Researcher: The target is thioredoxin from Roseimicrobium.

Target sequence: MITITDANFEAEVSDSSLPVIVDVWGDHCGSCRAMEPVLKQIATEREGQLKLCKLNLYDAPATGLRFNIRALPTFLFFKEGELVGRHSGTISKDGLLRVGGLL

Starting minibinder sequence: GGEVSEEKFEEYLEEYGFAYFLLKKFAKLSSKRAKRLKRKAARLYKRMLRLMRSGASREEIDAAADALLEVFKKLA

Backbone model:
């Protein structure tokens, strides 16, 4: 999974030819840790079909604020640089993919 | 009146962890404007905590969180 910073968001997310899921997370977040296996499973199953990215809110505050992140985890879905879906909190693998129109 | 369980309150603290992280991130800013904004952010965070403990609706907690986000944008 690719780490998003305030410096690389455009290159990794906006310019991606694949659909992108951005996992916005933070340290000391149990719900964020609970979602890690789900994201790893998606990354394995969808290699080459979608891009999974992680954004730590403390490390990339400008980007997090740009998308009005108020709850962790939050998952942002991008297609061709456009935000097309979002979900905050835990969710099943299929639920997460459904929010992004990827199921 | 019922306060939420400690387990539920801990869940809220983790879910809305953005507030703590960004308060900490901006803590070192020391201009007169930044100090005023940090005080406002601290008051809004305390309000969020009260709403969480009292079992306020998700919508009420999110509204307080949005107000806090707007202060953070001015600090960023």

Modeller: All structures and outcomes here are computed predictions, and none is a measurement.

Researcher: What does the binder substitution p.Lys73Leu do to complex formation?

Modeller: It is predicted to disfavour it, so the starting design remains the reference, our best so far. Lys73, in the binder's third helix, lies against target Leu65 and hydrogen-bonds to target Asn68. Leucine cannot make that bond, which may be why the variant has no reliable pose.

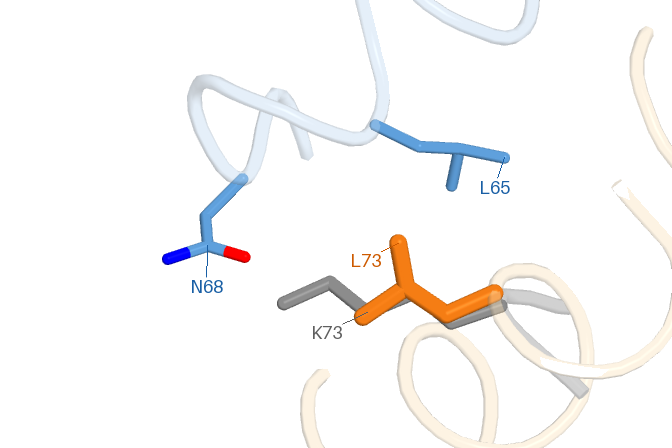
Close-up of p.Lys73Leu with target Leu65 and Asn68, showing the old side chain in gray, the new in orange and target residues in blue. Here and below, any dashes link polar atoms that lie close in one sampled model; some don't hold up in repeat predictions, and the text doesn't count them.

Researcher: Does p.Tyr16Asp improve or worsen predicted binding?

Modeller: It worsens it and is dropped. Tyr16, in the binder's first helix, only grazes target Arg70, yet the aspartate variant cannot be placed with confidence. So light a contact hardly explains the loss.

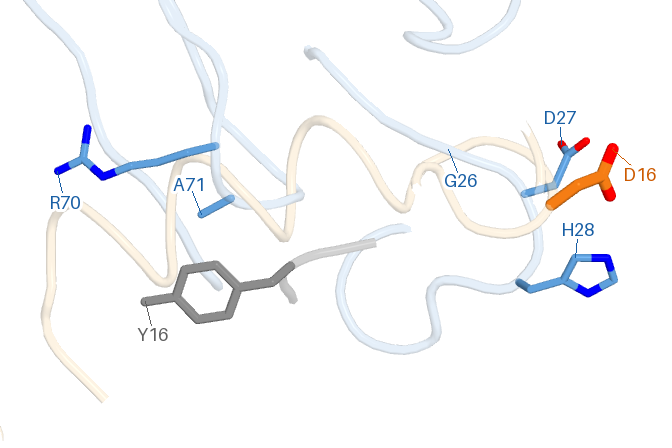
The p.Tyr16Asp variant laid onto the earlier pose, with target Gly26, Asp27, His28, Arg70 and Ala71.

Researcher: Could p.Glu70Lys boost binding?

Modeller: No, predicted binding stays about level, and the reference stands. Binder Glu70, in the third helix, just brushes target Asn68, while lysine makes no lasting contact. Tolerating a charge reversal suggests that this position forms no important ion pair.

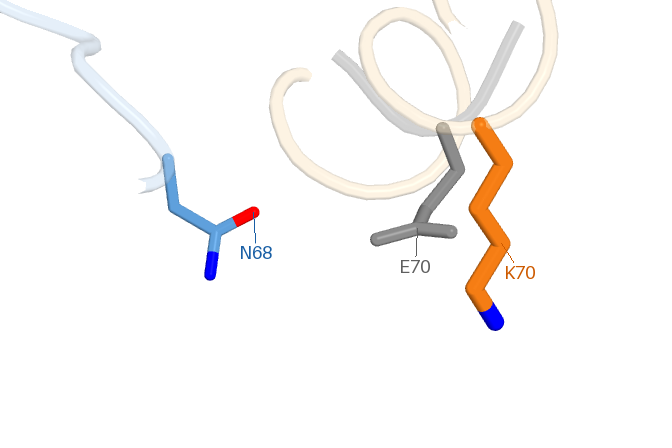
Close-up of p.Glu70Lys with target Asn68.

Researcher: How would you categorise p.Phe18Trp?

Modeller: As affinity-enhancing in the prediction, making it the new reference. Phe18, in the binder's first helix, rests on target Arg70. Tryptophan keeps that packing and adds a hydrogen bond to the arginine's backbone, plausibly helping through a ring NH that phenylalanine lacks.

Nearby, binder Phe21 trades target Gly26 and Asp27 for His28, binder Leu22 gains target Tyr58, and binder Phe26 gains target Pro61. Binder Glu14 loses its bond to the backbone of target Gly30.

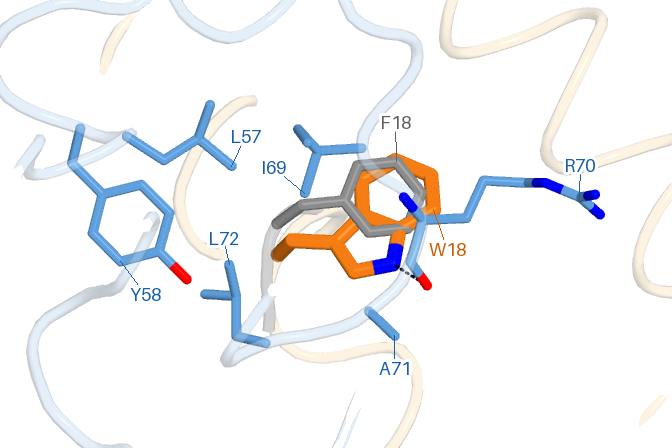
Close-up of p.Phe18Trp with target Leu57, Tyr58 and Ile69 through Leu72.

Researcher: How do p.Glu15Asp and p.Asp66Glu together change binding?

Modeller: They are predicted to erode it, and neither is kept. Binder position 15, in the first helix, skims target Arg70 with either acid. Binder Asp66, in the third, both packs against that arginine and forms a salt bridge with it; the longer glutamate retains only the bridge. The fit may be looser, but this trial cannot separate the substitutions.

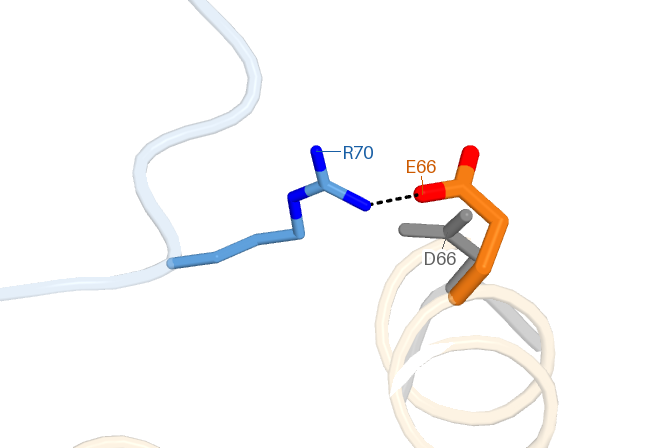
Close-up of p.Asp66Glu with target Arg70.

Researcher: What is the outlook for complex formation with p.Ala65Ser and p.Leu69Lys?

Modeller: It is predicted to be strongly disfavoured, so the reference holds. In the binder's third helix, Ala65 has no persistent target contact, whereas Leu69 nestles against target Leu65, Asn68 and Arg70. No dependable pose emerges for the variant. A positive charge between a leucine and an arginine could be costly, though serine may share the blame.

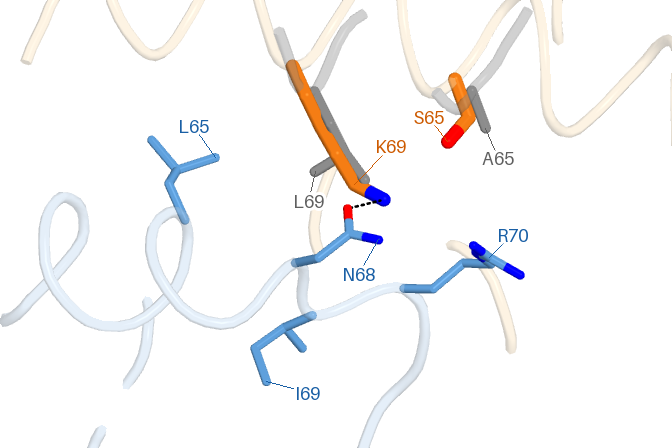
Close-up of p.Leu69Lys and p.Ala65Ser with target Leu65, Asn68, Ile69 and Arg70.

Researcher: Is predicted binding better or worse with p.Asp66His?

Modeller: Far worse, and the binder keeps Asp66. Histidine is bulkier and mostly neutral, a poor substitute in the salt bridge to target Arg70. That probably contributes to the lack of a trustworthy pose.

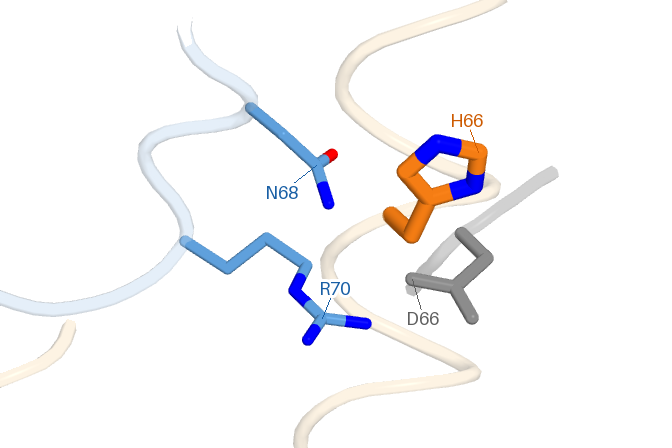
Close-up of p.Asp66His with target Asn68 and Arg70.

Researcher: Might p.Phe21Tyr strengthen binding?

Modeller: Yes, it is predicted to, and it joins Trp18 in the reference. Either ring at this position in the binder's first helix packs against target His28 and Tyr58. The added hydroxyl might suit those partly polar neighbours, but no new contact accounts for the gain.

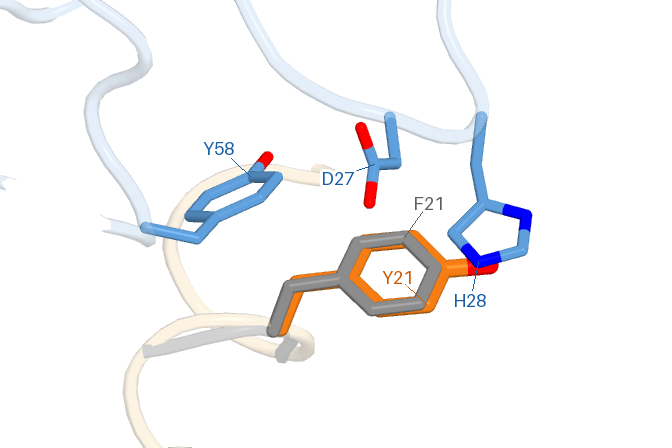
Close-up of p.Phe21Tyr with target Asp27, His28 and Tyr58.

Researcher: Which category does p.Glu70Gln fall into?

Modeller: It is computed to be affinity-reducing and is set aside. Binder Gln70 brushes target Asn68 just as glutamate does, so the contacts offer no explanation. Since lysine is tolerated here, losing the negative charge is not a sufficient reason either.

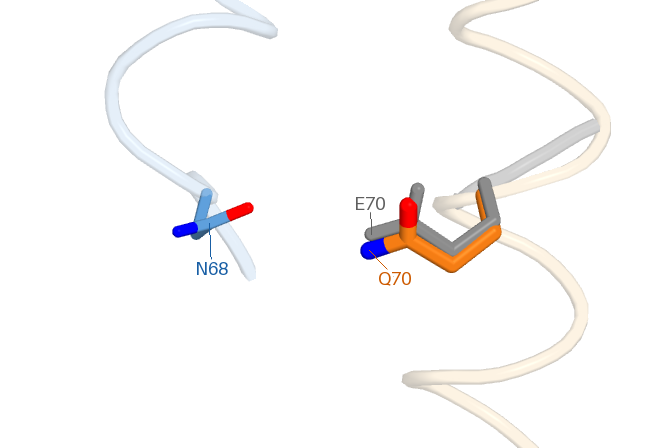
Close-up of p.Glu70Gln with target Asn68.

Researcher: Briefly, what do p.Leu22Arg and p.Ala76Val do to binding?

Modeller: They erode predicted binding severely, and both are discarded. Leu22, in the binder's first helix, packs against target Leu57 and Tyr58; arginine only grazes target Leu57, Pro61 and Leu65. At the binder's tail, Ala76 sits on target Pro61 and Ala62, while valine moves to target Leu65.

Binder Lys25, Phe26 and Phe72 also lose contacts along this patch, although binder Glu15 and Tyr16 gain some on the target's Arg70 to Leu72 loop. A charge may suit the largely hydrophobic patch poorly, but either substitution could be responsible.

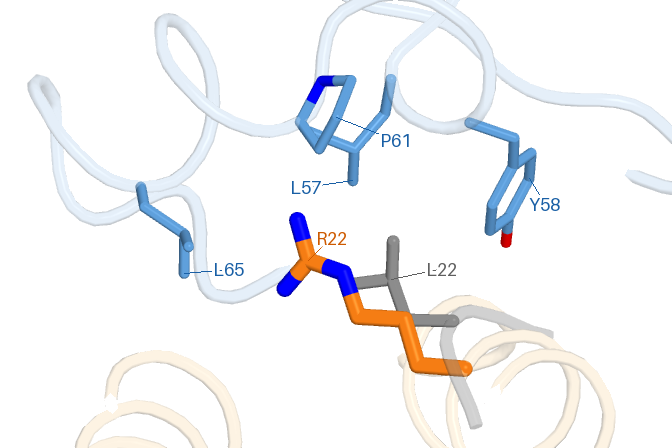
Close-up of p.Leu22Arg with target Leu57, Tyr58, Pro61 and Leu65.

Researcher: How should p.Ala76Leu affect complex formation?

Modeller: The prediction is strongly against it, so the binder's alanine stays. Its packing on target Pro61 and Ala62 gives way to an uncertain pose. There may be room for only a small side chain, which would also fit the valine trial.

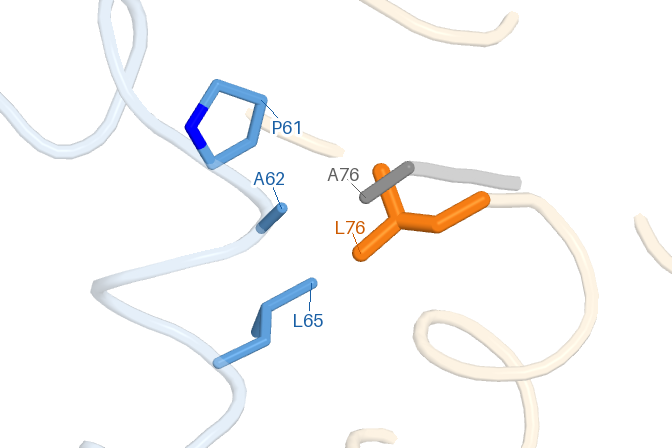
Close-up of p.Ala76Leu with target Pro61, Ala62 and Leu65.

Researcher: Does p.Leu22Phe help or hurt predicted binding?

Modeller: It hurts greatly and is not kept. Binder Leu22 fits against target Leu57 and Tyr58, but phenylalanine yields no credible placement. Hydrophobicity alone seems insufficient: both this ring and the earlier arginine may be too large for the space.

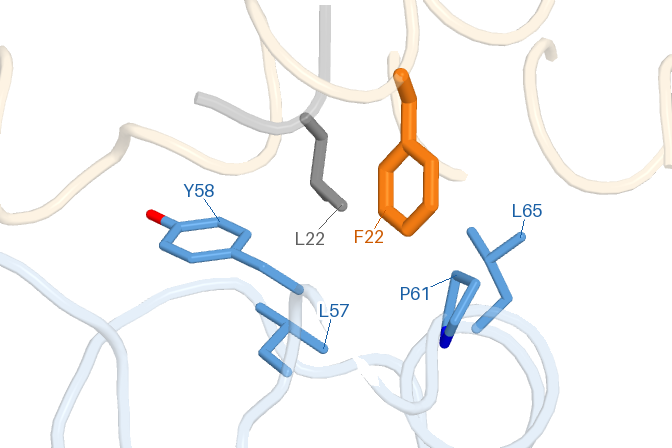
Close-up of p.Leu22Phe with target Leu57, Tyr58, Pro61 and Leu65.

Researcher: Could p.Lys73Ser raise affinity?

Modeller: No, predicted affinity falls sharply, and the binder retains Lys73. Serine is polar but probably too short to cover target Leu65 and reach target Asn68, and the pose becomes unreliable. Together with the leucine result, this suggests a need for both a long carbon chain and a polar tip.

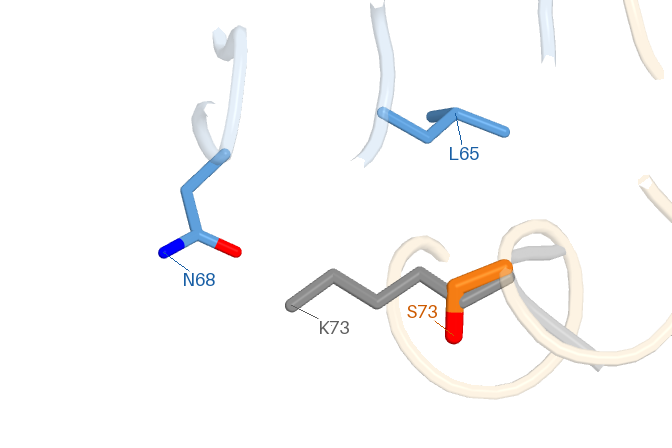
The p.Lys73Ser variant laid onto the earlier pose, with target Leu65 and Asn68.

Researcher: How do you classify p.Glu70Pro?

Modeller: As affinity-reducing in the model, leaving the reference unchanged. The binder's faint contact with target Asn68 disappears, but it also does with lysine, at no evident cost. Proline may instead disturb the third helix, though that would not explain the glutamine result.

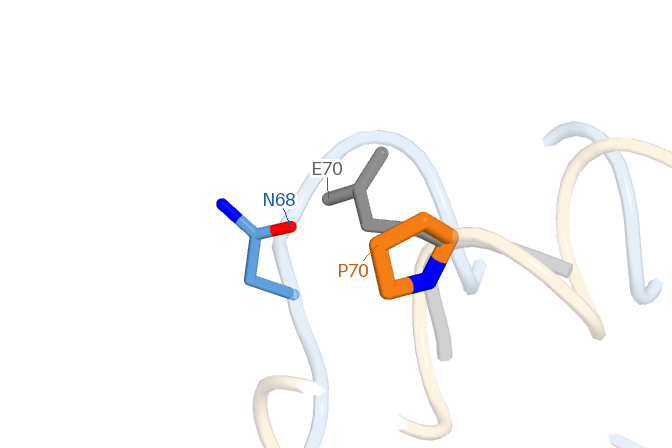
Close-up of p.Glu70Pro with target Asn68.

Researcher: In short, how does p.Asp66Asn alter binding?

Modeller: It greatly erodes predicted binding and is dropped. The binder's salt bridge and packing with target Arg70 give way to a hydrogen bond, while binder Leu69 gains contact with target Leu65. Asparagine is nearly the same shape as aspartate, so this result, like that for histidine, points to the importance of the charge.

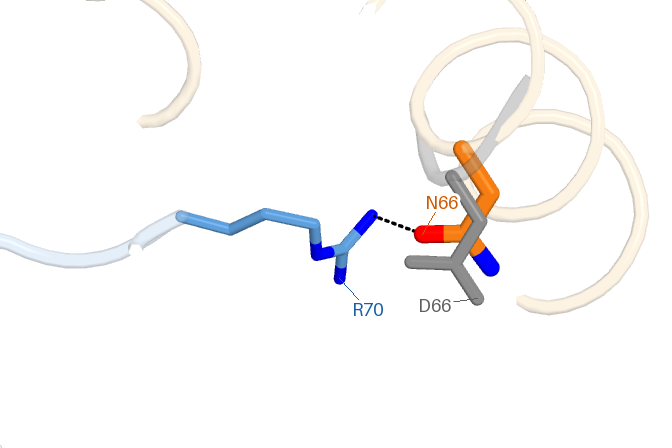
Close-up of p.Asp66Asn with target Arg70.

Researcher: What do you expect for complex formation with p.Trp18Phe and p.Leu68Ala?

Modeller: It is predicted to be favoured, and both enter the reference. The pose shifts. Binder Trp18 packs on target Arg70 and bonds to its backbone, whereas the restored phenylalanine lies among target Leu57, Tyr58, Pro61, Gly64 and Leu65, with a backbone hydrogen bond to Tyr58. Binder position 68, in the third helix, has no steady target contact before or after.

Binder Glu14 now packs on target His28, and binder Glu15 hydrogen-bonds to target Ser31 and, backbone to backbone, to target Leu72. In exchange, binder Tyr21 leaves target His28, and binder Leu22 and Lys25 release target Tyr58. The hydrophobic patch plausibly suits a phenyl ring, but Phe18 sits elsewhere in the starting design, so neither substitution can take the credit alone.

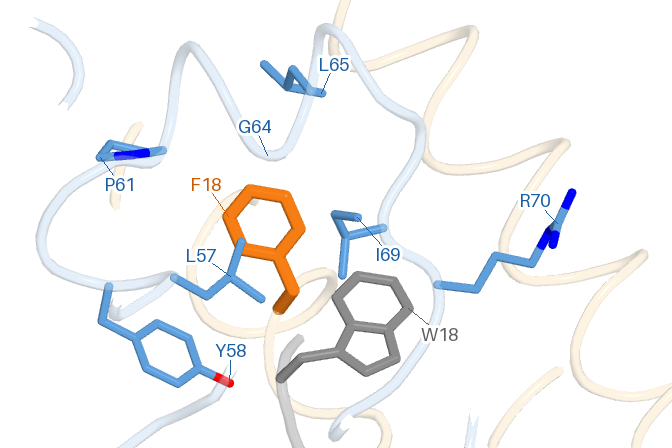
Close-up of p.Trp18Phe with target Leu57, Tyr58, Pro61, Gly64, Leu65, Ile69 and Arg70.

Researcher: Does p.Ala68Val improve or worsen predicted binding?

Modeller: It worsens it, so binder Ala68 stays. Neither residue holds a contact with the target, but neighbouring binder Leu69 exchanges target Arg70 for Leu65. The effect is presumably indirect, perhaps because branched valine is less comfortable in a helix.

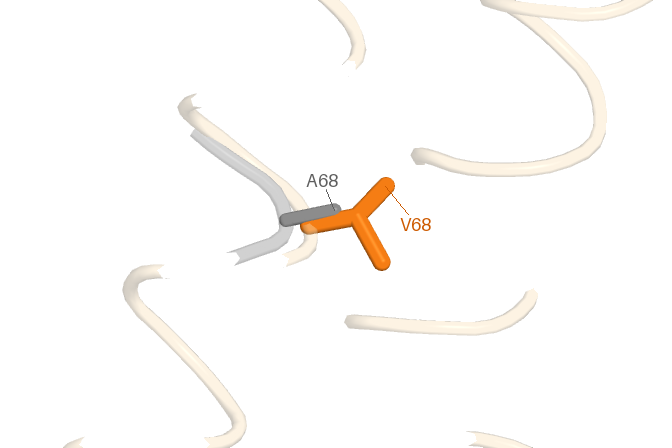
Close-up of p.Ala68Val, with no target residue near enough to draw.

Researcher: Could p.Ala65Glu with p.Ala76Pro boost binding?

Modeller: No, they are predicted to reduce it greatly, and neither is carried forward. Binder Ala65 now packs on target Arg70, and glutamate does likewise without forming a salt bridge. Proline at the binder's tail loses alanine's light touch on target Leu65. Binder Asp62 gains a salt bridge to target Arg70, but binder Leu69 again slips from that arginine to target Leu65. Crowding is possible, though the substitutions cannot be disentangled.

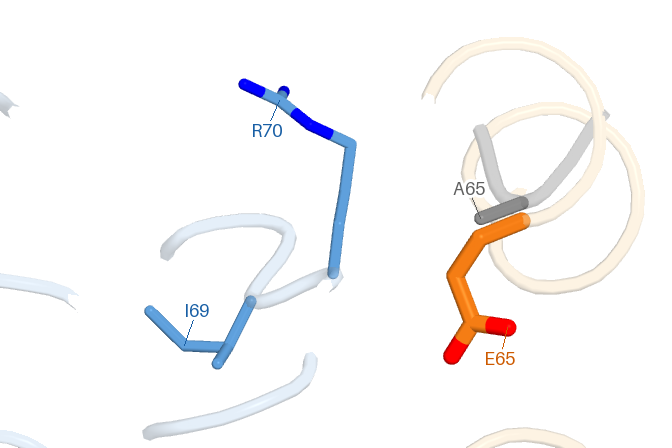
Close-up of p.Ala65Glu with target Ile69 and Arg70.

Researcher: Where would you place p.Ala65Tyr?

Modeller: It is strongly affinity-reducing in the prediction and is not kept. Like the binder's alanine, tyrosine packs on target Arg70, and it adds packing and a hydrogen bond to the backbone at target Ile69. Binder Leu69 also gains target Leu65. However, binder Glu14, Glu15 and Tyr21 lose their contacts with target His28, Ser31 and Pro61, respectively. The large ring may gain locally while displacing the first helix.

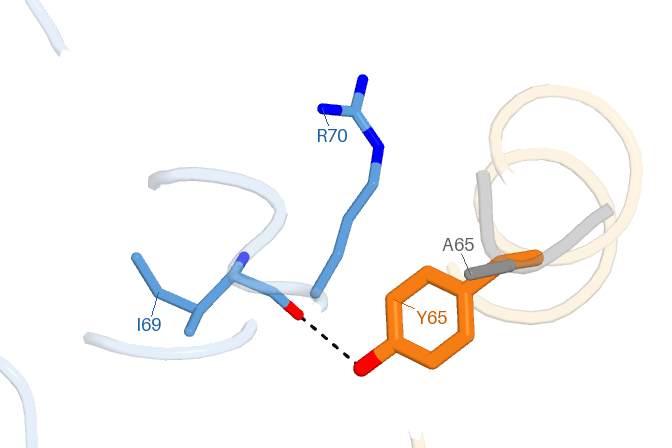
Close-up of p.Ala65Tyr with target Ile69 and Arg70.

Researcher: Which design is best overall?

Modeller: The one carrying p.Phe21Tyr and p.Leu68Ala, with position 18 back to phenylalanine. It has a confidently modelled interface and is predicted to bind far better than the start.

Final sequence: GGEVSEEKFEEYLEEYGFAYYLLKKFAKLSSKRAKRLKRKAARLYKRMLRLMRSGASREEIDAAADAALEVFKKLA

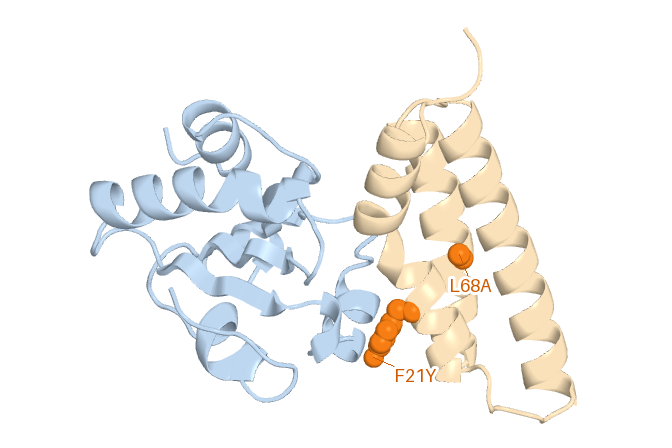
The final complex, with the target pale blue, the binder pale orange and side chains that differ from the start as orange spheres.

Researcher: What does this target want from a binder?

Modeller: The predictions favour well-fitted aromatic and hydrophobic side chains over the target's Leu57 to Leu65 patch. In the final pose these are binder Phe18, Tyr21 and Leu22, while binder Glu14 and Glu15 engage target His28, Ser31 and Leu72.

Target Arg70 is the other focus. It is best served by a short acid at binder position 66, surrounded by binder Tyr16, Asp62, Ala65 and Leu69. Binder position 73 favours lysine, which spans target Leu65 and Asn68.

Alanine is preferred at binder positions 65, 68 and 76. The predictions argue against extra bulk there or at binder position 22, against neutralising binder Asp66 or shortening binder Lys73, and against aspartate at binder position 16 or glutamine or proline at binder position 70. A new local contact appears worthwhile only if the interface as a whole still fits.